# Mutating an antibody Fv against a response regulator

The target is a response regulator from Methanobrevibacter arboriphilus, possibly just one domain of it.

Target sequence: MSKNILIVEDDKFTGIDLKNKLESLNYKVIDIVPTGEEGINIAIEKRPDLILIDLVLKGNDSGIEVSKKY

Starting Fv, numbered sequentially along each chain: VH: QVQLVQSGGGLVKPGGSLRLSCAASGFTSSFPGMSWIRQAPGKGLEWVSDIIRVLNITEYADFVKGRLTISRDNVKNSMYLHMNSLRVEDTAVYYCARSHRSRYVWGQGTLVTVSA VL: EIVMTQSPGTLSLSPGETATLSCRASQMGENYYLAWYQQRRGQAPRLLIYGDSNRATDTPDRFRGSGSGTDFILTISRLEPEDFAVYYCQYIQGGRRTFGQGTKLEIK

Computed backbone of the complex, before any changes:
């Protein structure tokens, strides 16, 4: 079975490009959301296998890169 | 504020080697993949290679076939193109690029000339 | 292997006119998308359109991408002097990127 991935990324270009690469490697990207709050909501609802988060989100946030698990 | 500063390049003979460097500054995201794209003098654009930090994914155009290798140094926030077994047809300006805020940010370009 | 063919090779128009640039893939890939780039003389390329029809940051709304499958169009309305440049399409599929050969948009 392919692993389900949720992408949290506020840059739409980056998100779409990353999705394309991940799906070429037989992952399934279930959603791309721009905020950590939306990411939490989708993670609870859809329970992905892996969440890729870029914590440099809109505004002045200092990001924490969250390593994926595989 | 963001920029990619390239270095390396120059003149080499066929069969030679070079290392191109691309140093990033001002970027706050670690997600985006970084690309090498080349342009022979008077010619169009040609994709060479991508590296994506997350999952350590590398991809290469078919013409590369082991001669060019992409790598990154996360401490120096830099990407490299290791070039081996160079051919005359590899003569081009090499650009590094990465996404940032729905733009594709490009380095200034580095000329590689391969001639006997 | 996918080959991208752009037409016309050169397009000569005047400011104020509408340009239509075509890009054709030799075969339809799975999970693809198309991007468009502008390159002005002596400059690095600039992303205009990604994901077939999304405008990149700073792309004026007179630039519109359309098409699907193997046939894609970039439309530039109300041409400005700075729009006379070379345009490249890029097909992204299977983790690979293929540029077309370019269309030169030149002032008549």
């Amino acid at each position: 079975m392919s692993k389900n991935i949720l992408i949290v990324e506020d840059d739409k270009f980056t998100g779409i490009d990353l999705k394309n690469k991940l799906e070429s490697l037989n992952y399934k990207v279930i959603d791309i959301v721009p905020t950590g709050e939306e990411g939490i909501n989708i993670a609870i609802e859809k329970r992905p296998d892996l969440i890729l988060i870029d914590l440099v989100l809109k505004g002045n946030d200092s990001g924490i890169e969250v390593s994926k698990k595989y | 504020q963001v920029q990619l500063v390239q270095s390396g390049g120059g003149l080499v003979k066929p069969g030679g080697s070079l290392r191109l460097s691309c140093a990033a500054s001002g970027f706050t995201s670690s997600f985006p993949g970084m690309s090498w794209i080349r342009q022979a003098p008077g010619k169009g654009l040609e994709w060479v290679s991508d590296i994506i930090r997350v999952l350590n994914i590398t991809e290469y155009a078919d013409f590369v076939k082991g001669r060019l290798t992409i790598s990154r140094d996360n401490v120096k926030n830099s990407m490299y193109l290791h070039m081996n077994s160079l051919r005359v047809e590899d003569t081009a300006v090499y650009y590094c690029a990465r996404s940032h805020r729905s733009r594709y940010v490009w380095g200034q370009g580095t000329l590689v000339t391969v001639s006997a | 292997e996918i080959v991208m063919t752009q037409s016309p090779g050169t397009l000569s128009l005047s400011p104020g006119e509408t340009a239509t640039l075509s890009c054709r893939a030799s075969q339809m890939g799975e999970n693809y998308y198309l991007a468009w780039y502008q390159q002005r003389r002596g400059q690095a390329p600039r992303l205009l359109i990604y994901g077939d029809s999304n405008r990149a940051t700073d792309t004026p709304d007179r630039f519109r991408g359309s098409g699907s499958g193997t046939d894609f169009i970039l439309t530039i309305s109300r041409l400005e002097p700075e729009d006379f440049a070379v345009y490249y399409c890029q097909y992204i599929q299977g983790g690979r990127r293929t540029f077309g050969q370019g269309t030169k948009l030149e002032i008549k």

All structures and binding outcomes here are computational predictions, and none has been measured.

## 1. VH S99F, VL D52N and VL I92V

VH S99, in CDR-H3, lay against target F13 and hydrogen-bonded to T14. VL D52 had no stable contact, and VL I92 grazed target N20.

The three mutations were expected to leave binding about as it was, so the starting Fv remained the parent. VH F99 met target F13 and D17 but lost the T14 bond, VL V92 made a backbone hydrogen bond to N20, and VL N52 stayed unengaged. Gains and losses may have cancelled.

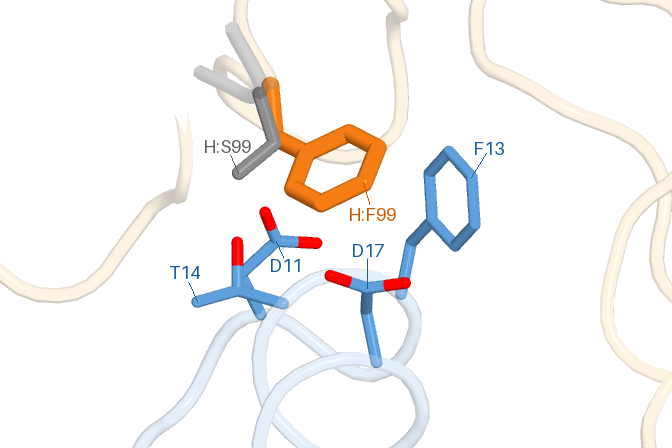
VH S99F with target D11, F13, T14 and D17; in close-ups the old side chain is gray, the new one orange and the target's residues blue. Only one of the repeated predictions is pictured each time, with dashes for its possible hydrogen bonds; the text goes by what most predictions agree on, which may be fewer bonds.

## 2. VH S99F and VL N54L

VH S99F again replaced the serine beside target F13 and T14, now alongside a change at VL N54, which hydrogen-bonded to target K12.

Carrying both, the binder was predicted to bind more strongly, and this variant became the parent. VH F99 contacted target F13 and D17, and VL L54 also settled against F13. Surrounding that aromatic ring with nonpolar side chains probably repaid the lost hydrogen bonds, though neither mutation was tried alone.

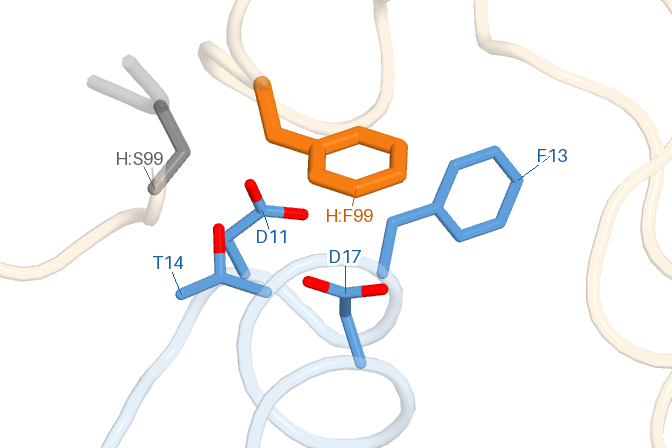
VH S99F with target D11, F13, T14 and D17.

## 3. VH I52L, VH R101N and VL Y50I

VH I52 touched target L18 and K21, and the VH R101 backbone bonded to D11. Framework residue VL Y50 covered target F13, I16 and D17, hydrogen-bonding to the last.

With these introduced, predicted binding improved, and all three were carried forward. Each touched less than before: VH L52 kept target K21, VH N101 brushed D11, and VL I50 kept F13. Elsewhere, VL Y33 closed onto target D17 and the VL I92 backbone bonded to N20. The neighbours may have seated better, but the contacts offer no clear explanation.

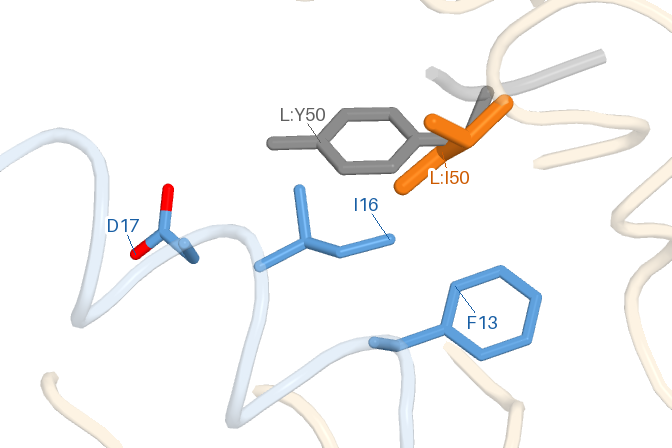
VL Y50I with target F13, I16 and D17.

## 4. VH T28M, VH L55Y and VL N31H

VH T28 skimmed target V56, VH L55 rested on Y27, and the VL N31 backbone bonded to N20.

Here the prediction was that binding deteriorated, and the parent stood. VL H31 kept the backbone bond and reached target E23, but VH M28 found no lasting partner, and VH Y55 left Y27 for glancing contact with L50 and I64. Tyrosine may have been too bulky for the leucine's place.

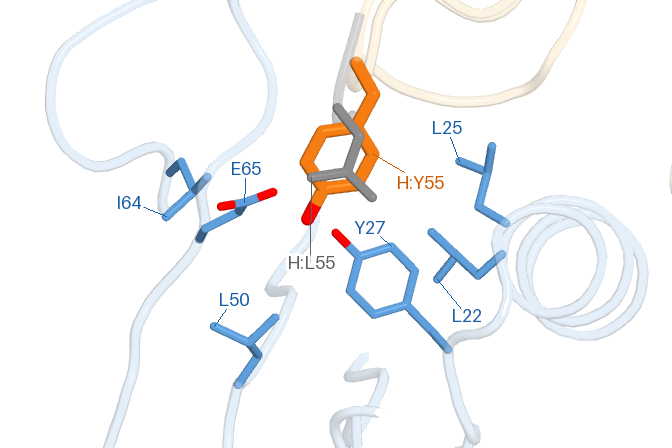
VH L55Y with target L22, L25, Y27, L50, I64 and E65.

## 5. VH F27Y and VL Y33G

VH F27 had no persistent target contact. VL Y33, in CDR-L1, lay across I16, D17 and N20 of the target helix and hydrogen-bonded to D17.

The model indicated much weaker binding, and the pair was dropped. No reliable complex emerged. Glycine removes both the ring and its hydroxyl, making VL Y33G the likelier cause, although the VH mutation may have contributed.

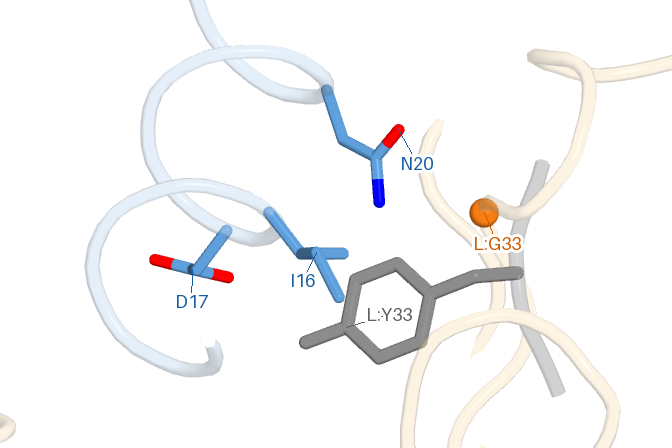
VL Y33G with target I16, D17 and N20.

## 6. VH S30I and VL Y33T

VH S30 only brushed target D61, while VL Y33 spanned I16, D17 and N20.

Once both were mutated, the modelled interaction was badly undermined, so neither was kept. VH I30 gained contact with target S62, G63 and I64 and a backbone bond to D54. VL T33 touched target I16 and bonded to N20 but lost D17, and the VL N31 and I92 backbones released N20. Threonine was probably too short to stand in for tyrosine.

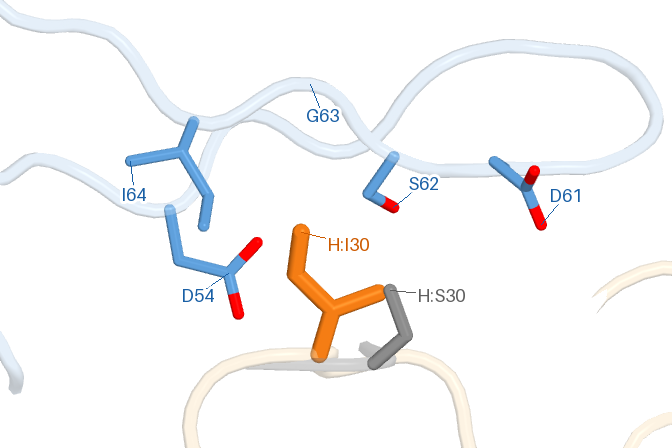
VH S30I with target D54, D61, S62, G63 and I64.

## 7. VH T28D and VH F99K

VH T28 lay at the rim, lightly touching target V56, and VH F99 sat against F13 and D17.

These mutations were expected to weaken binding severely and were discarded. The Fv could not be placed with confidence. Lysine might in principle pair with target D17, but it likely served F13 poorly, and the new aspartate may have been unwelcome near the target's acidic D54 and D61.

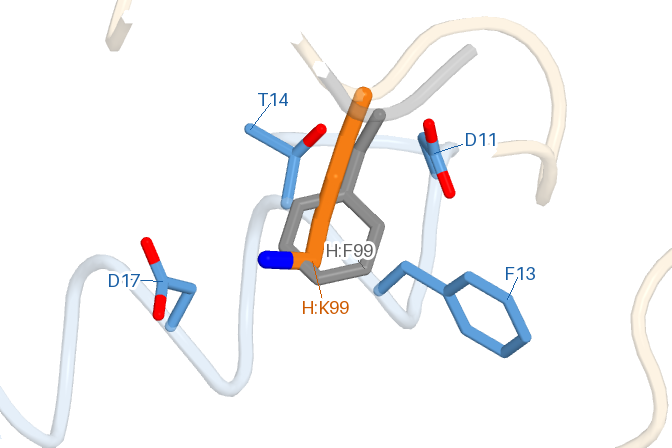
VH F99K with target D11, F13, T14 and D17.

## 8. VH F31L and VH V54A

VH F31, in CDR-H1, reached target E9, L18, L52, I53, D54 and I64. VH V54, in CDR-H2, touched target L18.

With both side chains shortened, the predicted interaction was stronger, giving a new parent. VH L31 retained target L18, L52, D54 and I64, and VH A54 met target L52. The VH S30 backbone also bonded to target D54, VH L52 reached L18, and VH I57 reached K21. Less bulk plausibly let both loops settle into this largely hydrophobic patch, though the credit belongs to the pair.

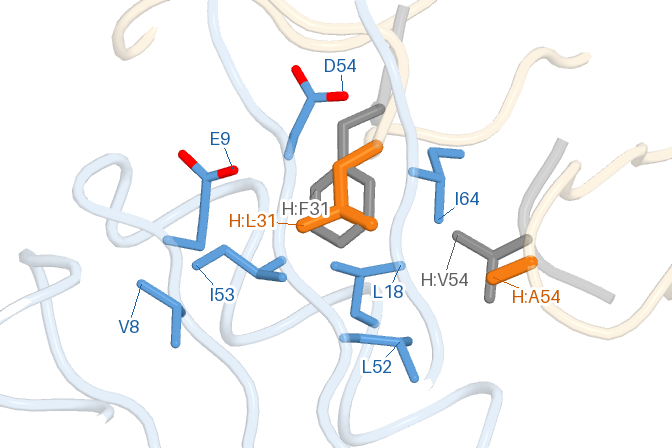
VH F31L and VH V54A with target V8, E9, L18, L52, I53, D54 and I64.

## 9. VH L55I and VL I50K

VH L55 leaned on target Y27, and VL I50 on target F13.

The computed verdict was a steep fall in binding, and the parent was retained. With no trustworthy binding mode to inspect, the cause is uncertain. Lysine would put a charge into the nonpolar surroundings of target F13, and isoleucine's branching might also fit poorly against Y27.

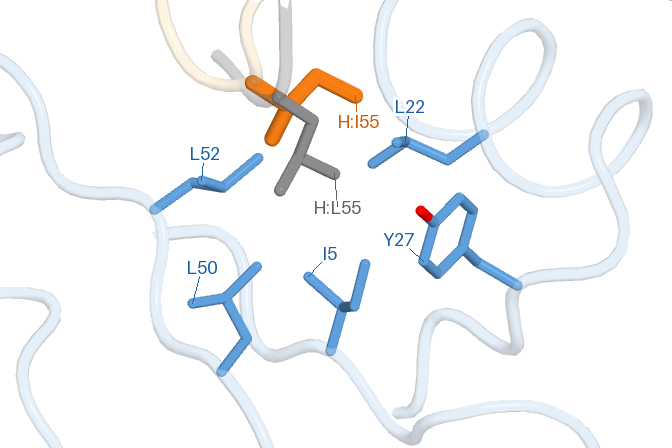
VH L55I with target I5, L22, Y27, L50 and L52.

## 10. VH G26S and VH T28S

VH G26 made no regular contact, and VH T28 just skimmed target D54, V56 and S62.

Adding the two serines was predicted to make binding far weaker, and both were rejected. VH S26 stayed off the target and VH S28 remained peripheral, yet VH S30 lost its backbone bond to target D54 and VH L31 lost target L52. Glycine permits backbone angles that other residues resist, so replacing it may have distorted CDR-H1.

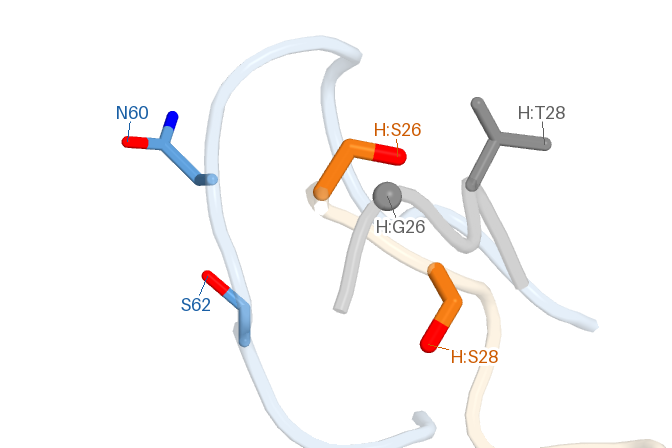
VH T28S and VH G26S with target N60 and S62.

## 11. VH S29N and VH F99S

VH S29 hydrogen-bonded to target D54. VH F99, lying against target F13 and D17, was returned to serine.

After these changes the modelled interaction was weakened, and the parent was kept. VH N29 touched target D54 without the hydrogen bond. VH S99 bonded to target D11 but left F13, as did VH S102. Both the lost D54 bond and the thinner cover over F13 probably cost something.

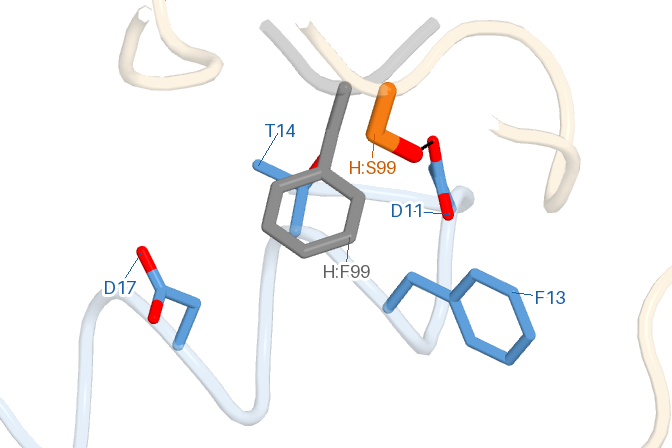
VH F99S with target D11, F13, T14 and D17.

## 12. VH G26R, VH F27M and VH D50E

Neither VH G26 nor VH F27 engaged the target consistently, whereas VH D50 formed a salt bridge with target K21.

This set was expected to weaken binding greatly and was not adopted. VH R26 found no partner and VH M27 touched target V56. VH E50 kept the salt bridge but came close to the like charge of target D17, and VH L31 traded target I64 for I53. Repulsion and a disturbed CDR-H1 were both plausible causes.

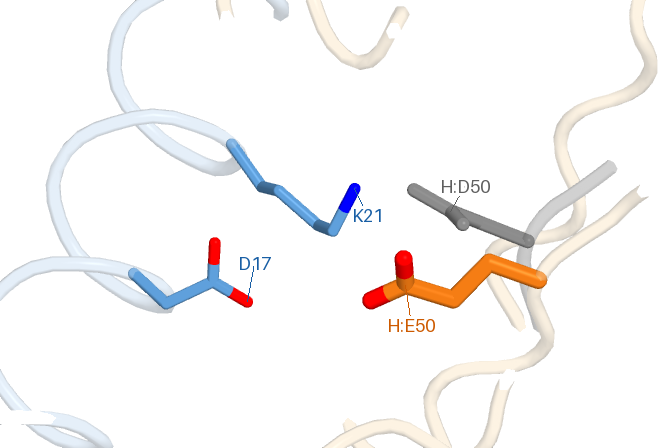
VH D50E with target D17 and K21.

## 13. VL Y33R and VL R97D

Both original residues held target D17: VL Y33 through its ring and hydroxyl, and VL R97 through a salt bridge, close to the like-charged target K21.

Carrying these mutations, the binder was predicted to interact far more weakly, and the parent stood. No convincing complex was obtained. Aspartate might suit target K21 but would face D17 with the same charge, and arginine probably could not reproduce the tyrosine's fit along the helix.

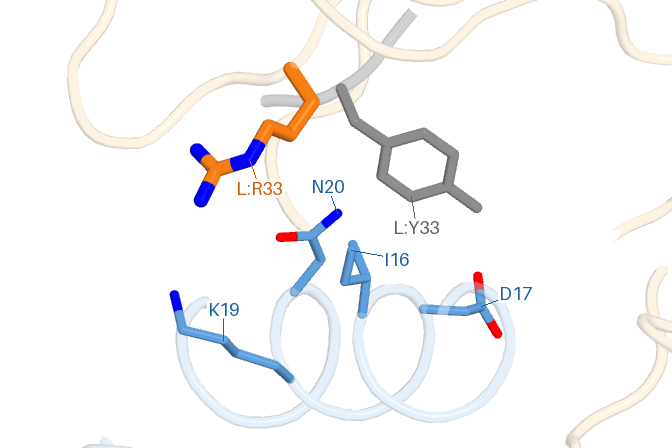
VL Y33R with target I16, D17, K19 and N20.

## 14. VH G26E and VH S29L

VH G26 lay clear of the target, while VH S29 supplied a hydrogen bond to target D54.

When the pair was introduced, predicted binding declined sharply, so it was set aside. VH E26 made no stable contact, and VH L29 merely grazed target D54 and L57. As in variant 10, VH S30 lost its backbone bond to D54 and VH L31 lost target L52. That shared pattern suggested the glycine shapes the loop, with the missing serine hydroxyl perhaps adding to the damage.

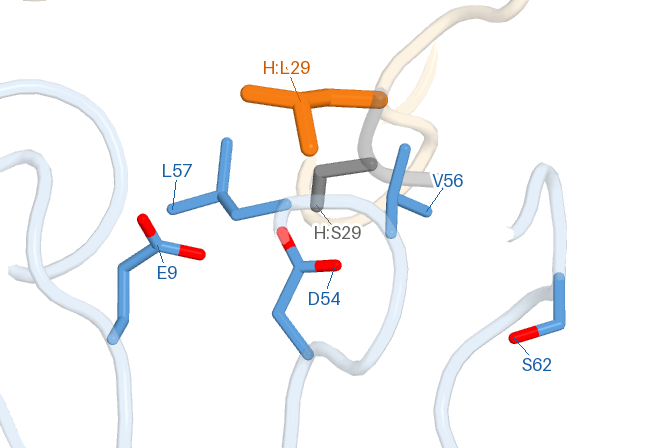
VH S29L with target E9, D54, V56, L57 and S62.

## 15. VH S29R and VL R97K

VH S29 bonded to target D54, and VL R97 paired with target D17.

The prediction for this pair was poorer binding, leaving the parent in place. VH R29 formed salt bridges with target E9 and D10 but no longer hydrogen-bonded to D54. VL K97 kept the D17 bridge, while VH D50 came close to that same acid. Salt bridges from a flexible arginine may have been worth less than the serine's compact bond.

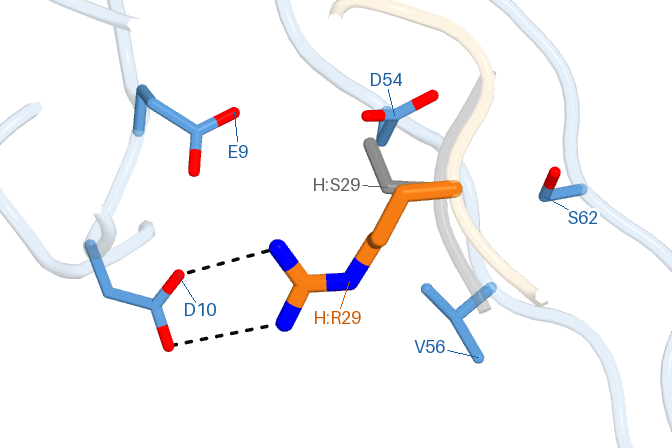
VH S29R with target E9, D10, D54, V56 and S62.

## 16. VH S29Y and VL R97Y

The same two residues, partners of target D54 and D17 respectively, both became tyrosine.

Computed binding was much weaker, and neither mutation survived. The Fv shifted on the target, leaving VH Y29 without a stable contact. VL Y97 hydrogen-bonded to target D17, N20 and K21, but the salt bridge was gone and VL Y33 lost D17. The rings probably could not be accommodated in the parent's orientation.

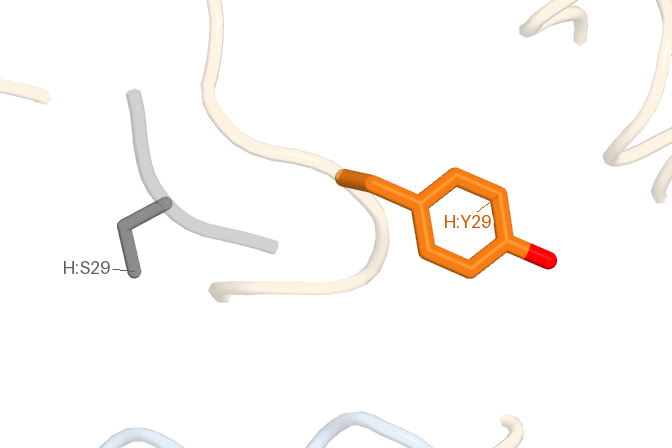
VH S29Y, with the old binder laid onto the new pose and no target residue close enough to draw.

## 17. VH S29L, VH L31Q and VH D50E

VH S29 bonded to target D54, VH L31 nestled among target L18, L52, D54 and I64, and VH D50 paired with K21.

Once all three were changed, the predicted interaction was heavily undermined, and the variant was discarded. Its placement was too uncertain to read contacts from. Polar glutamine likely suited the hydrophobic patch poorly, though the other two mutations had each appeared in a much weaker variant already.

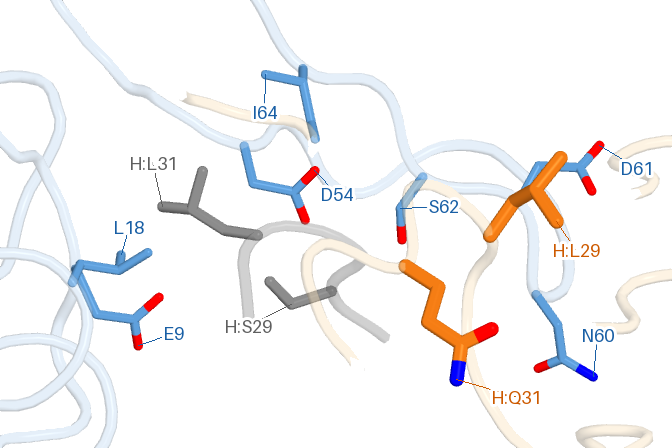
VH L31Q and VH S29L, with the variant laid onto the earlier design's pose, beside target E9, L18, D54, N60, D61, S62 and I64.

## The final design and what the target favors

Variant 8 was the best overall, with a confidently modelled interface and predicted binding far better than at the start. It carried VH F31L, I52L, V54A, S99F and R101N, and VL Y50I and N54L.

Final sequence: VH: QVQLVQSGGGLVKPGGSLRLSCAASGFTSSLPGMSWIRQAPGKGLEWVSDILRALNITEYADFVKGRLTISRDNVKNSMYLHMNSLRVEDTAVYYCARFHNSRYVWGQGTLVTVSA VL: EIVMTQSPGTLSLSPGETATLSCRASQMGENYYLAWYQQRRGQAPRLLIIGDSLRATDTPDRFRGSGSGTDFILTISRLEPEDFAVYYCQYIQGGRRTFGQGTKLEIK

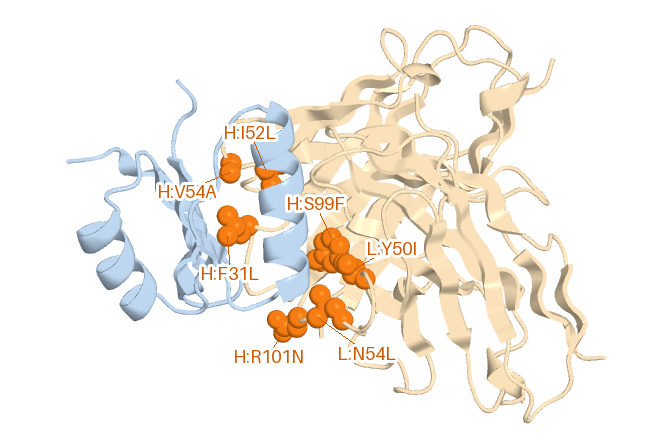
The whole final complex, with the target pale blue, the binder pale orange and side chains that differ from the start as orange spheres.

The predictions favor nonpolar cover for two parts of the target. F13 takes an aromatic ring at VH 99 and aliphatic side chains at VL 47, 50 and 54. The patch of target L18, L25, Y27, L52 and I64 takes modestly sized ones: leucine at VH 31, 52 and 55, alanine at VH 54 and isoleucine at VH 57.

They also favor closely fitted polar partners: serines at VH 29 and 30 for target D54, serine at VH 102 for D11, aspartate at VH 50 for K21, and tyrosine at VL 33 with arginine at VL 97 for D17.

Because mutations came in groups, the cautions are inferences. The predictions argue against replacing VH G26, enlarging VH S29, lengthening VH D50 or giving up VL Y33, and against putting charged or polar side chains at the hydrophobic sites, even where a substitution offers new contacts.